# A helical minibinder against bacterial NrdH-redoxin

The starting design is a 75-residue minibinder that rests its second and third helices against a mostly helical face of NrdH-redoxin, a small bacterial redox protein.

Target sequence: MTEVVVYSSNMCGPCEMVKGYLKLNNVNFVEKNVTTDQKGRSELTEQGFDSTPVAMIGDQWISGFDVKEIDAAIALVRQTE

Starting design: QNSLSKKILKEKLQEFKDYKKYMSKKSKDKSFVYYHFDHFAEALISVYEQADSEKEFLEYAEKLYKVFIDILLNQ

Backbone model:
Amino acid sequence: MTEVVVYSSNMCGPCEMVKGYLKLNNVNFVEKNVTTDQKGRSELTEQGFDSTPVAMIGDQWISGFDVKEIDAAIALVRQTE
Amino acid sequence: QNSLSKKILKEKLQEFKDYKKYMSKKSKDKSFVYYHFDHFAEALISVYEQADSEKEFLEYAEKLYKVFIDILLNQ
Repeated sequence: MTEVVVYSSNMCGPCEMVKGYLKLNNVNFVEKNVTTDQKGRSELTEQGFDSTPVAMIGDQWISGFDVKEIDAAIALVRQTE
Repeated sequence: QNSLSKKILKEKLQEFKDYKKYMSKKSKDKSFVYYHFDHFAEALISVYEQADSEKEFLEYAEKLYKVFIDILLNQ
């Protein structure tokens, strides 16, 4: 099972776009809201990101709402299943 | 830069602006509609700039529209 995590925050329109896009593609994910989840925030900053959304799809880390990068990451993990 | 006609981008943006007007008249929270439309429109422009063909642009535009509608309906 490929792990997918979306790092989000409160009042984040782009975060809603990422989550909606993943749902549209039938991709299950765990949401970690860095506003309320200190461990989730530490995970994000340890990877060098200082903003949300960030989607971890397999071993790919995608900052922001970028459909072509998200599609590429989904295709890669589905290709290796 | 892509070689796609700006006409196709303008037509899709106008189509979605008409929908934004419709939803904002219907919605109890008009600022929610405008806020998410702005992010949707930014994503559409980004896809236009990156698309290799009109077909690719239209396919992404349809996906982005579905996401936008889902966000508005599941408020």

From helix 2, binder Tyr35, His36, His39 and Phe40 cover the target from Gly13 to Met17, while Ala43 meets target Phe65. Helix 3 lies across target Gly20, Tyr21 and Leu24. Binder Gln50, Glu56 and Tyr60 gather around target Lys68.

All structures and binding outcomes here come from computation, with nothing measured. Each variant is built on the best design so far and compared with it.

## Histidine 36 to arginine, lysine 66 to tryptophan

Binder His36 rests against target Glu16, and Lys66 against target Leu24. As far as predicted binding goes, the pair is about neutral, and the starting design stays. Arg36 forms a salt bridge with Glu16, and binder Lys63 gains one with target Asp71, but Trp66 only grazes Leu24. Exposed salt bridges may add little, or the gains and losses may cancel.

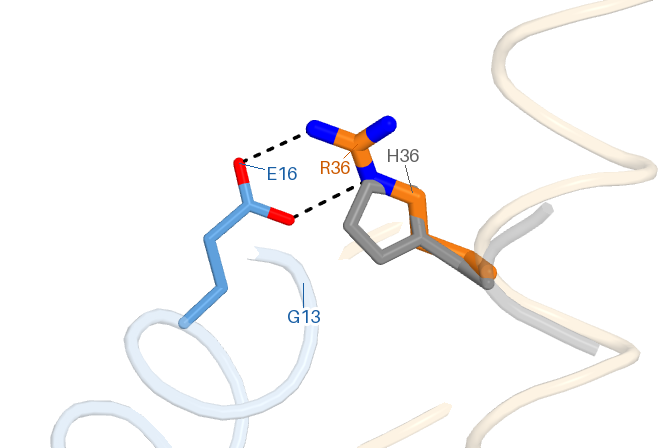
Histidine 36 to arginine beside target Gly13 and Glu16, with the old side chain gray, the new one orange and target residues blue. These views use one predicted model apiece and draw its polar contacts as dashes; the text follows the consensus of the predictions, so the two can differ.

## Glutamine 50 to methionine, aspartate 52 to glycine

Binder Gln50 contacts target Lys68 and makes a backbone hydrogen bond to it, while the loop residue Asp52 just brushes it. In this variant, predicted binding is weaker. Met50 lies against target Val67 and Lys68 without the hydrogen bond, and Gly52 makes no lasting contact. Lost polar pairing or a looser loop could be responsible.

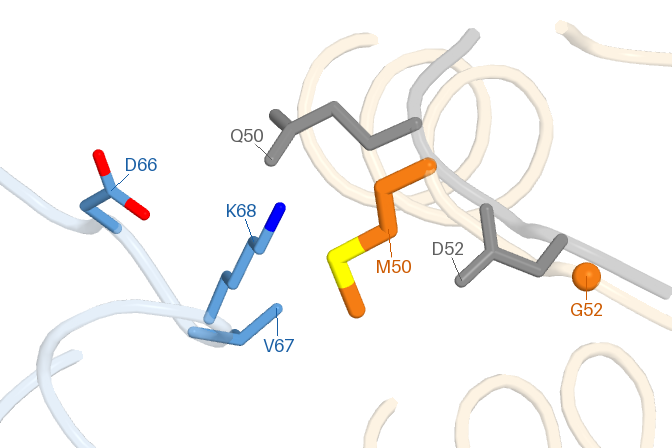
Glutamine 50 to methionine and aspartate 52 to glycine, with target Asp66, Val67 and Lys68.

## Tyrosine 60 to tryptophan, lysine 63 to threonine

Binder Tyr60 covers target Val67, Lys68 and Asp71, hydrogen bonding to the last, and Lys63 lies on target Tyr21 and Leu24. The computed verdict on binding is unfavorable. Trp60 keeps the hydrogen bond but loses its packing against Asp71, while Thr63 retains the lysine's neighbors. The salt bridge to target Lys68 shifts from binder Glu56 to Asp52, suggesting that the new shapes disturb the local fit.

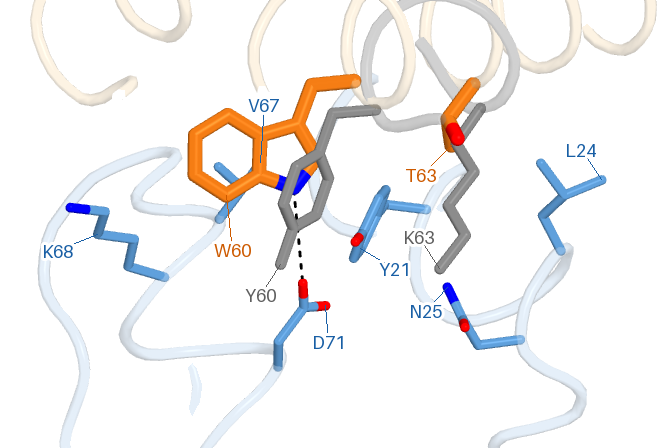
Tyrosine 60 to tryptophan and lysine 63 to threonine, with target residues including Tyr21, Leu24 and Asp71.

## Glutamate 49 to lysine, glutamine 50 to lysine

Binder Glu49 has no stable target contact, whereas Gln50 sits against target Lys68. These mutations strengthen the modelled interaction, and both are carried forward. Lys50 keeps the backbone hydrogen bond and adds a salt bridge to target Asp66. That bridge is the likeliest explanation, although Lys49, still without a partner, could help through overall charge.

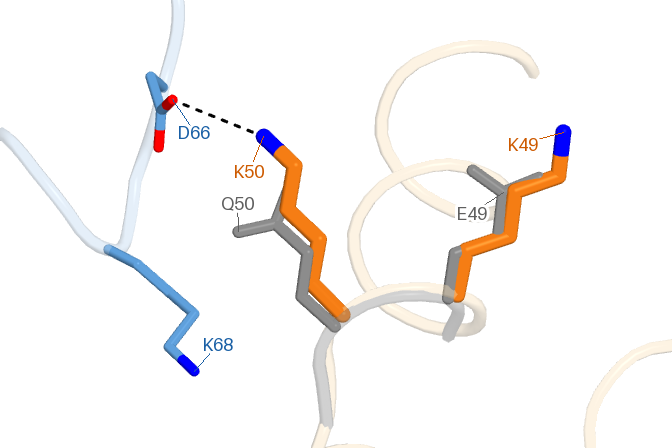
Glutamate 49 and glutamine 50 to lysine, with target Asp66 and Lys68.

## Aspartate 52 to glutamate, lysine 63 to glutamate

Binder Asp52 now forms a salt bridge with target Lys68, and Lys63 lies on target Tyr21 and Leu24. Should both become glutamate, recognition is expected to deteriorate sharply. The binder can no longer be placed reliably. Glu63 might be repelled by nearby target Asp71, but the longer acid at position 52 could also contribute.

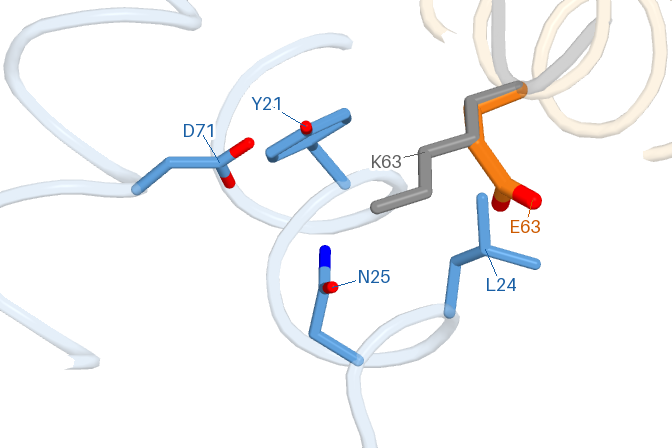
Lysine 63 to glutamate, overlaid on the earlier design's pose, with target Tyr21, Leu24, Asn25 and Asp71.

## Lysine 10 to glutamine, tyrosine 60 to arginine

Binder Lys10, in helix 1, makes no regular target contact, while Tyr60 hydrogen bonds to target Asp71. For predicted binding the pair is beneficial, and both mutations are kept. Arg60 still lies along target Val67, Lys68 and Asp71, and now forms a salt bridge with Asp71. This attraction probably outweighs the like charge of Lys68 close by. Gln10 stays out of contact.

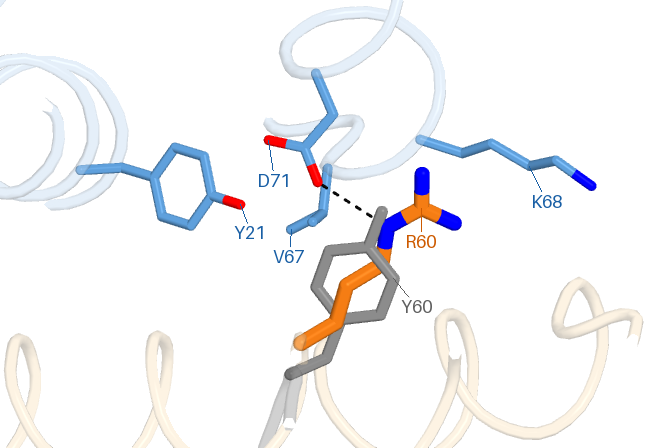
Tyrosine 60 to arginine among target Tyr21, Val67, Lys68 and Asp71.

## Tyrosine 35 to phenylalanine, arginine 60 to glutamine

Binder Tyr35 hydrogen bonds to the backbone of target Gly13, and Arg60 pairs with target Asp71. Modelled binding in this variant is far weaker than in the best design so far. Phe35 still touches Gly13 but lacks the bonding hydroxyl, and Gln60 reaches only target Val67. Polar anchors disappear at both sites, so their costs cannot be separated.

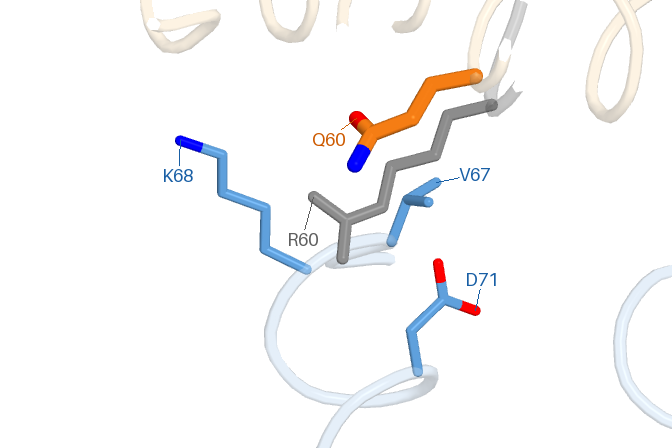
Arginine 60 to glutamine beside target Val67, Lys68 and Asp71.

## Alanine 43 to tyrosine, isoleucine 71 to valine

Binder Ala43 meets target Phe65, and Ile71 meets target Glu16. The prediction for binding is strongly unfavorable. Both new residues keep those partners, and Val71 also touches target Met17, but binder His39 loses target Pro14 and Met17. A large ring in place of a methyl group may wedge helix 2 away.

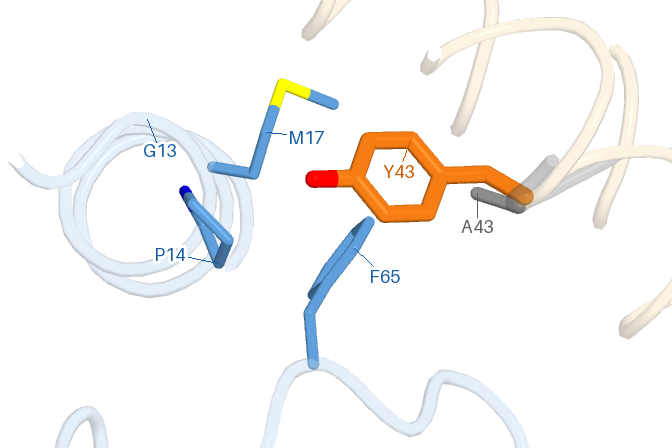
Alanine 43 to tyrosine, with target Gly13, Pro14, Met17 and Phe65.

## Lysine 50 to valine, leucine 64 to isoleucine

Binder Lys50 pairs with target Asp66, while Leu64 sits against target Phe65 and Val67. The thing to know about these mutations is that they weaken the predicted interaction. Val50 keeps the backbone hydrogen bond to target Lys68 but cannot form the salt bridge, and Ile64 loses Phe65. Either loss could explain the decline.

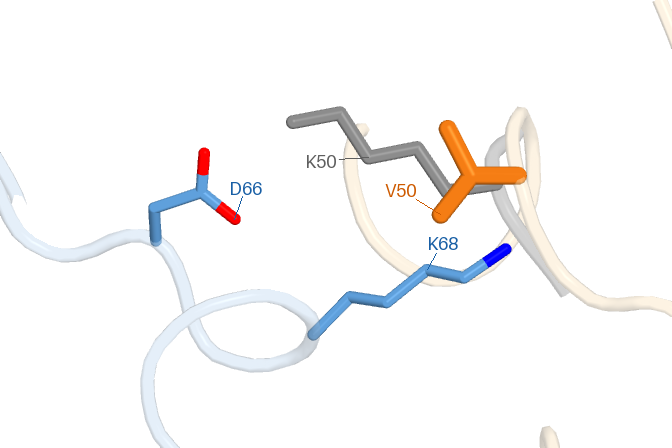
Lysine 50 to valine beside target Asp66 and Lys68.

## Valine 47 to threonine, lysine 66 to isoleucine

Binder Val47 touches target Val67, and Lys66 touches target Leu24. With both mutations made, recognition is predicted to improve, and this becomes the best design so far. Thr47 only skims target Val67, while Ile66 stays on Leu24. Isoleucine may be a better nonpolar partner for that leucine, but the contacts do not clearly explain the gain.

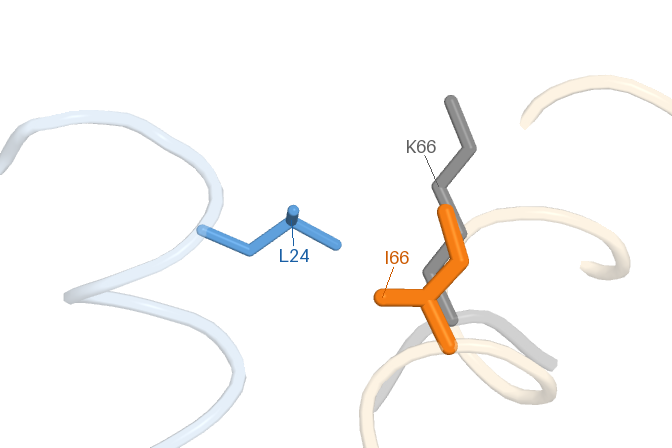
Lysine 66 to isoleucine beside target Leu24.

## Aspartate 52 to glutamate, valine 67 to serine

Binder Asp52 pairs with target Lys68, and binder Val67 nestles among target Gly20, Tyr21 and Leu24. The combination is highly detrimental to computed binding, and no dependable bound arrangement emerges. A small polar serine probably suits this nonpolar patch poorly, though Glu52 again shares the suspicion.

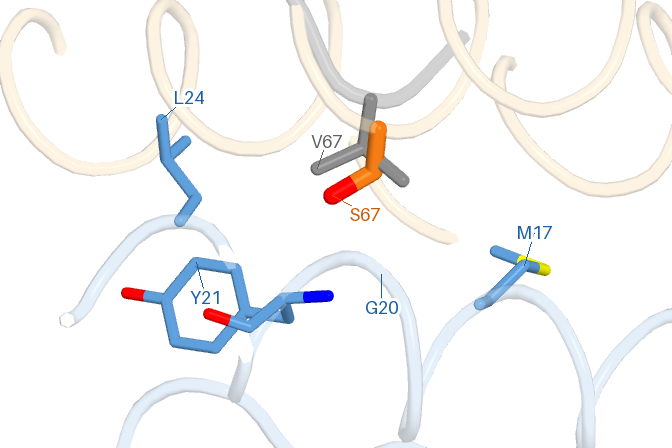
Valine 67 to serine, overlaid on the earlier design's pose, with target Met17, Gly20, Tyr21 and Leu24.

## Phenylalanine 40 to glutamine, valine 67 to alanine

Binder Phe40 rests on target Met17, next to the patch that binder Val67 covers. Here the predicted hold on the target is far weaker, and the binder's position becomes uncertain. Both mutations remove nonpolar surface, which suggests that the interface depends on burying this side of the target helix.

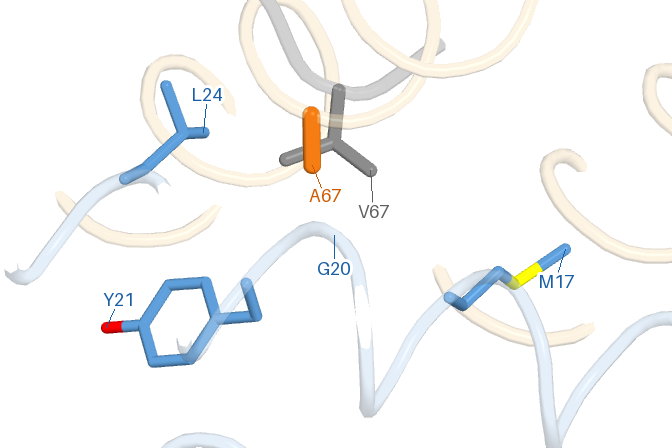
Valine 67 to alanine, with target Met17, Gly20, Tyr21 and Leu24.

## Phenylalanine 40 to tyrosine, glutamate 56 to tyrosine

Binder Phe40 contacts target Met17, while Glu56 scarcely reaches target Lys68. The call on modelled binding is strongly unfavorable. Tyr40 stays on Met17 and Tyr56 hydrogen bonds to target Asp71, but binder Arg60 slips off Lys68 and binder Ile71 off Met17. The added hydroxyl at 40 or the ring at 56 may crowd its neighbors.

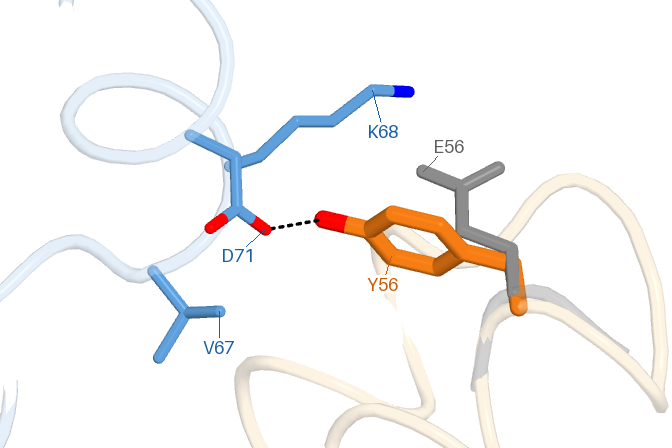
Glutamate 56 to tyrosine near target Val67, Lys68 and Asp71.

## Glutamine 10 to leucine, phenylalanine 37 to alanine

Neither binder Gln10 nor Phe37 touches the target consistently. Together, these mutations greatly weaken the predicted interaction. The new residues also stay out of contact, and small shifts elsewhere do not explain the drop. Phe37 may support the binder's own fold, where alanine would leave a cavity.

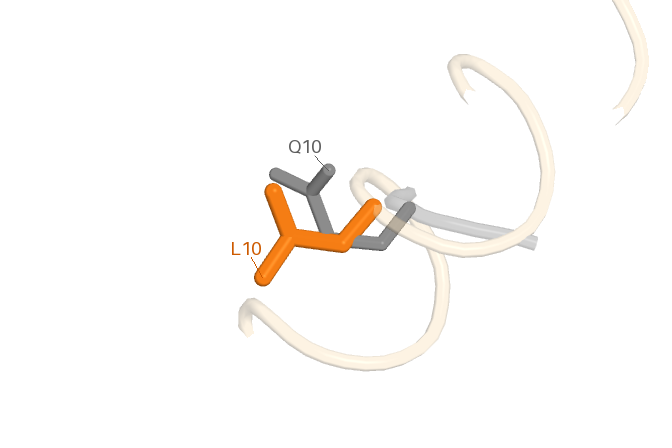
Glutamine 10 to leucine, with no target residue near enough to draw.

## Lysine 63 to glutamate, isoleucine 66 to leucine

Binder Lys63 lies on target Tyr21 and Leu24 and hydrogen bonds to target Asn25, while Ile66 shares Leu24. Should both change, recognition is expected to fall steeply. The complex has no trustworthy model. Since the leucine swap is conservative and Glu63 has now accompanied this result twice, charge reversal is the likelier cause.

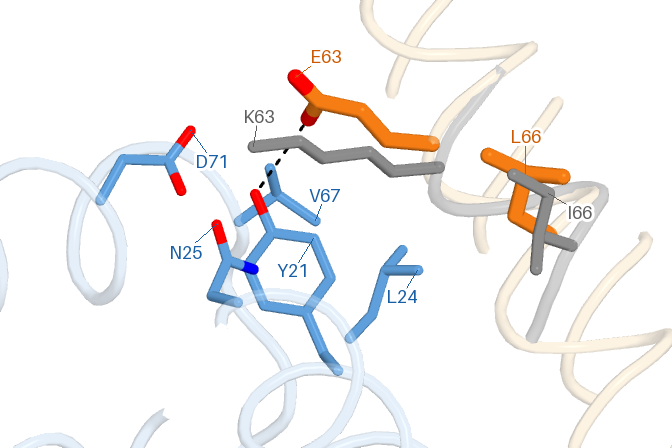
Lysine 63 to glutamate and isoleucine 66 to leucine, with target residues including Tyr21, Leu24, Asn25 and Asp71.

## Phenylalanine 40 to leucine, arginine 60 to tyrosine

Binder Phe40 covers target Met17, and Arg60 bridges to target Asp71. In terms of predicted binding, the pair is very detrimental. Leu40 hardly reaches Met17, and Tyr60 offers a hydrogen bond in place of the salt bridge. Binder Lys63 also loses its bond to target Asn25, and new packing elsewhere apparently fails to compensate.

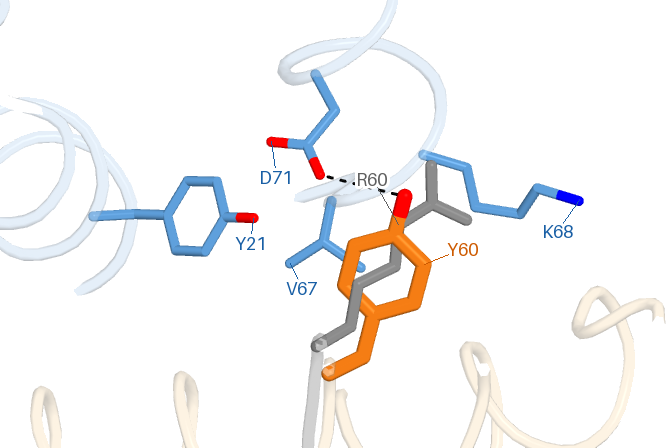
Arginine 60 to tyrosine among target Tyr21, Val67, Lys68 and Asp71.

## Alanine 43 to phenylalanine, arginine 60 to glutamate

Binder Ala43 abuts target Phe65, and Arg60 spans target Val67, Lys68 and Asp71. This variant's computed binding is far weaker, with no convincing placement on the target. Glu60 would face another acid in Asp71, and Phe43 would add bulk where space seems tight. Either could disrupt the interface.

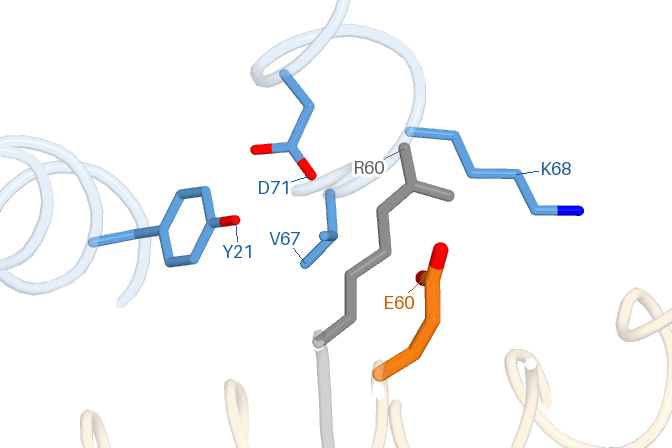
Arginine 60 to glutamate, with target Tyr21, Val67, Lys68 and Asp71.

## Lysine 50 to glutamine, arginine 60 to serine

Binder Lys50 and Arg60 pair with target Asp66 and Asp71, respectively. The predicted effect on binding is strongly unfavorable. Gln50 retains only the backbone hydrogen bond to target Lys68, and Ser60 makes just glancing contact with target Val67 and Asp71. Losing the salt bridges is the probable cause.

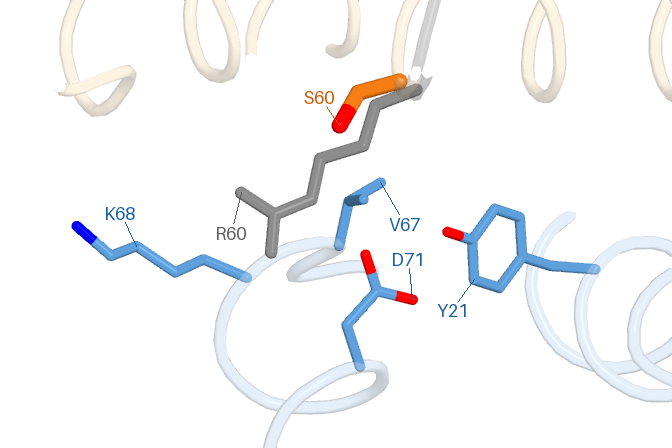
Arginine 60 to serine, with target Tyr21, Val67, Lys68 and Asp71.

## The final design and what the target wants

The best design overall is the variant that introduces valine 47 to threonine and lysine 66 to isoleucine. It also carries lysine 10 to glutamine, glutamate 49 to lysine, glutamine 50 to lysine and tyrosine 60 to arginine. Its predicted binding is far better than the starting design's, and its interface is modelled with confidence.

Final design: QNSLSKKILQEKLQEFKDYKKYMSKKSKDKSFVYYHFDHFAEALISTYKKADSEKEFLERAEKLYIVFIDILLNQ

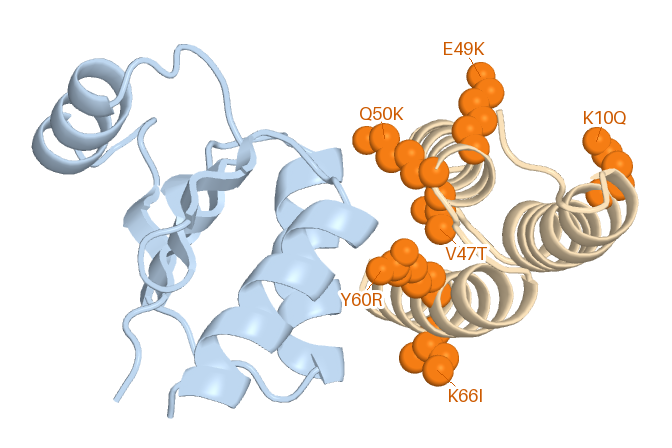
The final complex, with the target pale blue, the binder pale orange and side chains that differ from the start as orange spheres.

Because the mutations come in pairs, preferences at single positions are inferences. The predictions favor long, positive binder side chains facing the target's aspartates: lysine at 50 for Asp66 and arginine at 60 for Asp71. They also favor keeping binder Asp52 opposite target Lys68, Lys63 beside target Asn25, and the Tyr35 hydroxyl at the backbone of target Gly13.

For the nonpolar surface, they favor binder Phe40 on target Met17, binder Val67 among target Gly20, Tyr21 and Leu24, and Ile66 on that same leucine, with a small Ala43 and Leu64 against target Phe65. In the binder, they argue against acids at 60 or 63, aromatic rings at 43, smaller or more polar residues at 40 and 67, and trimming Phe37 merely because it does not touch the target.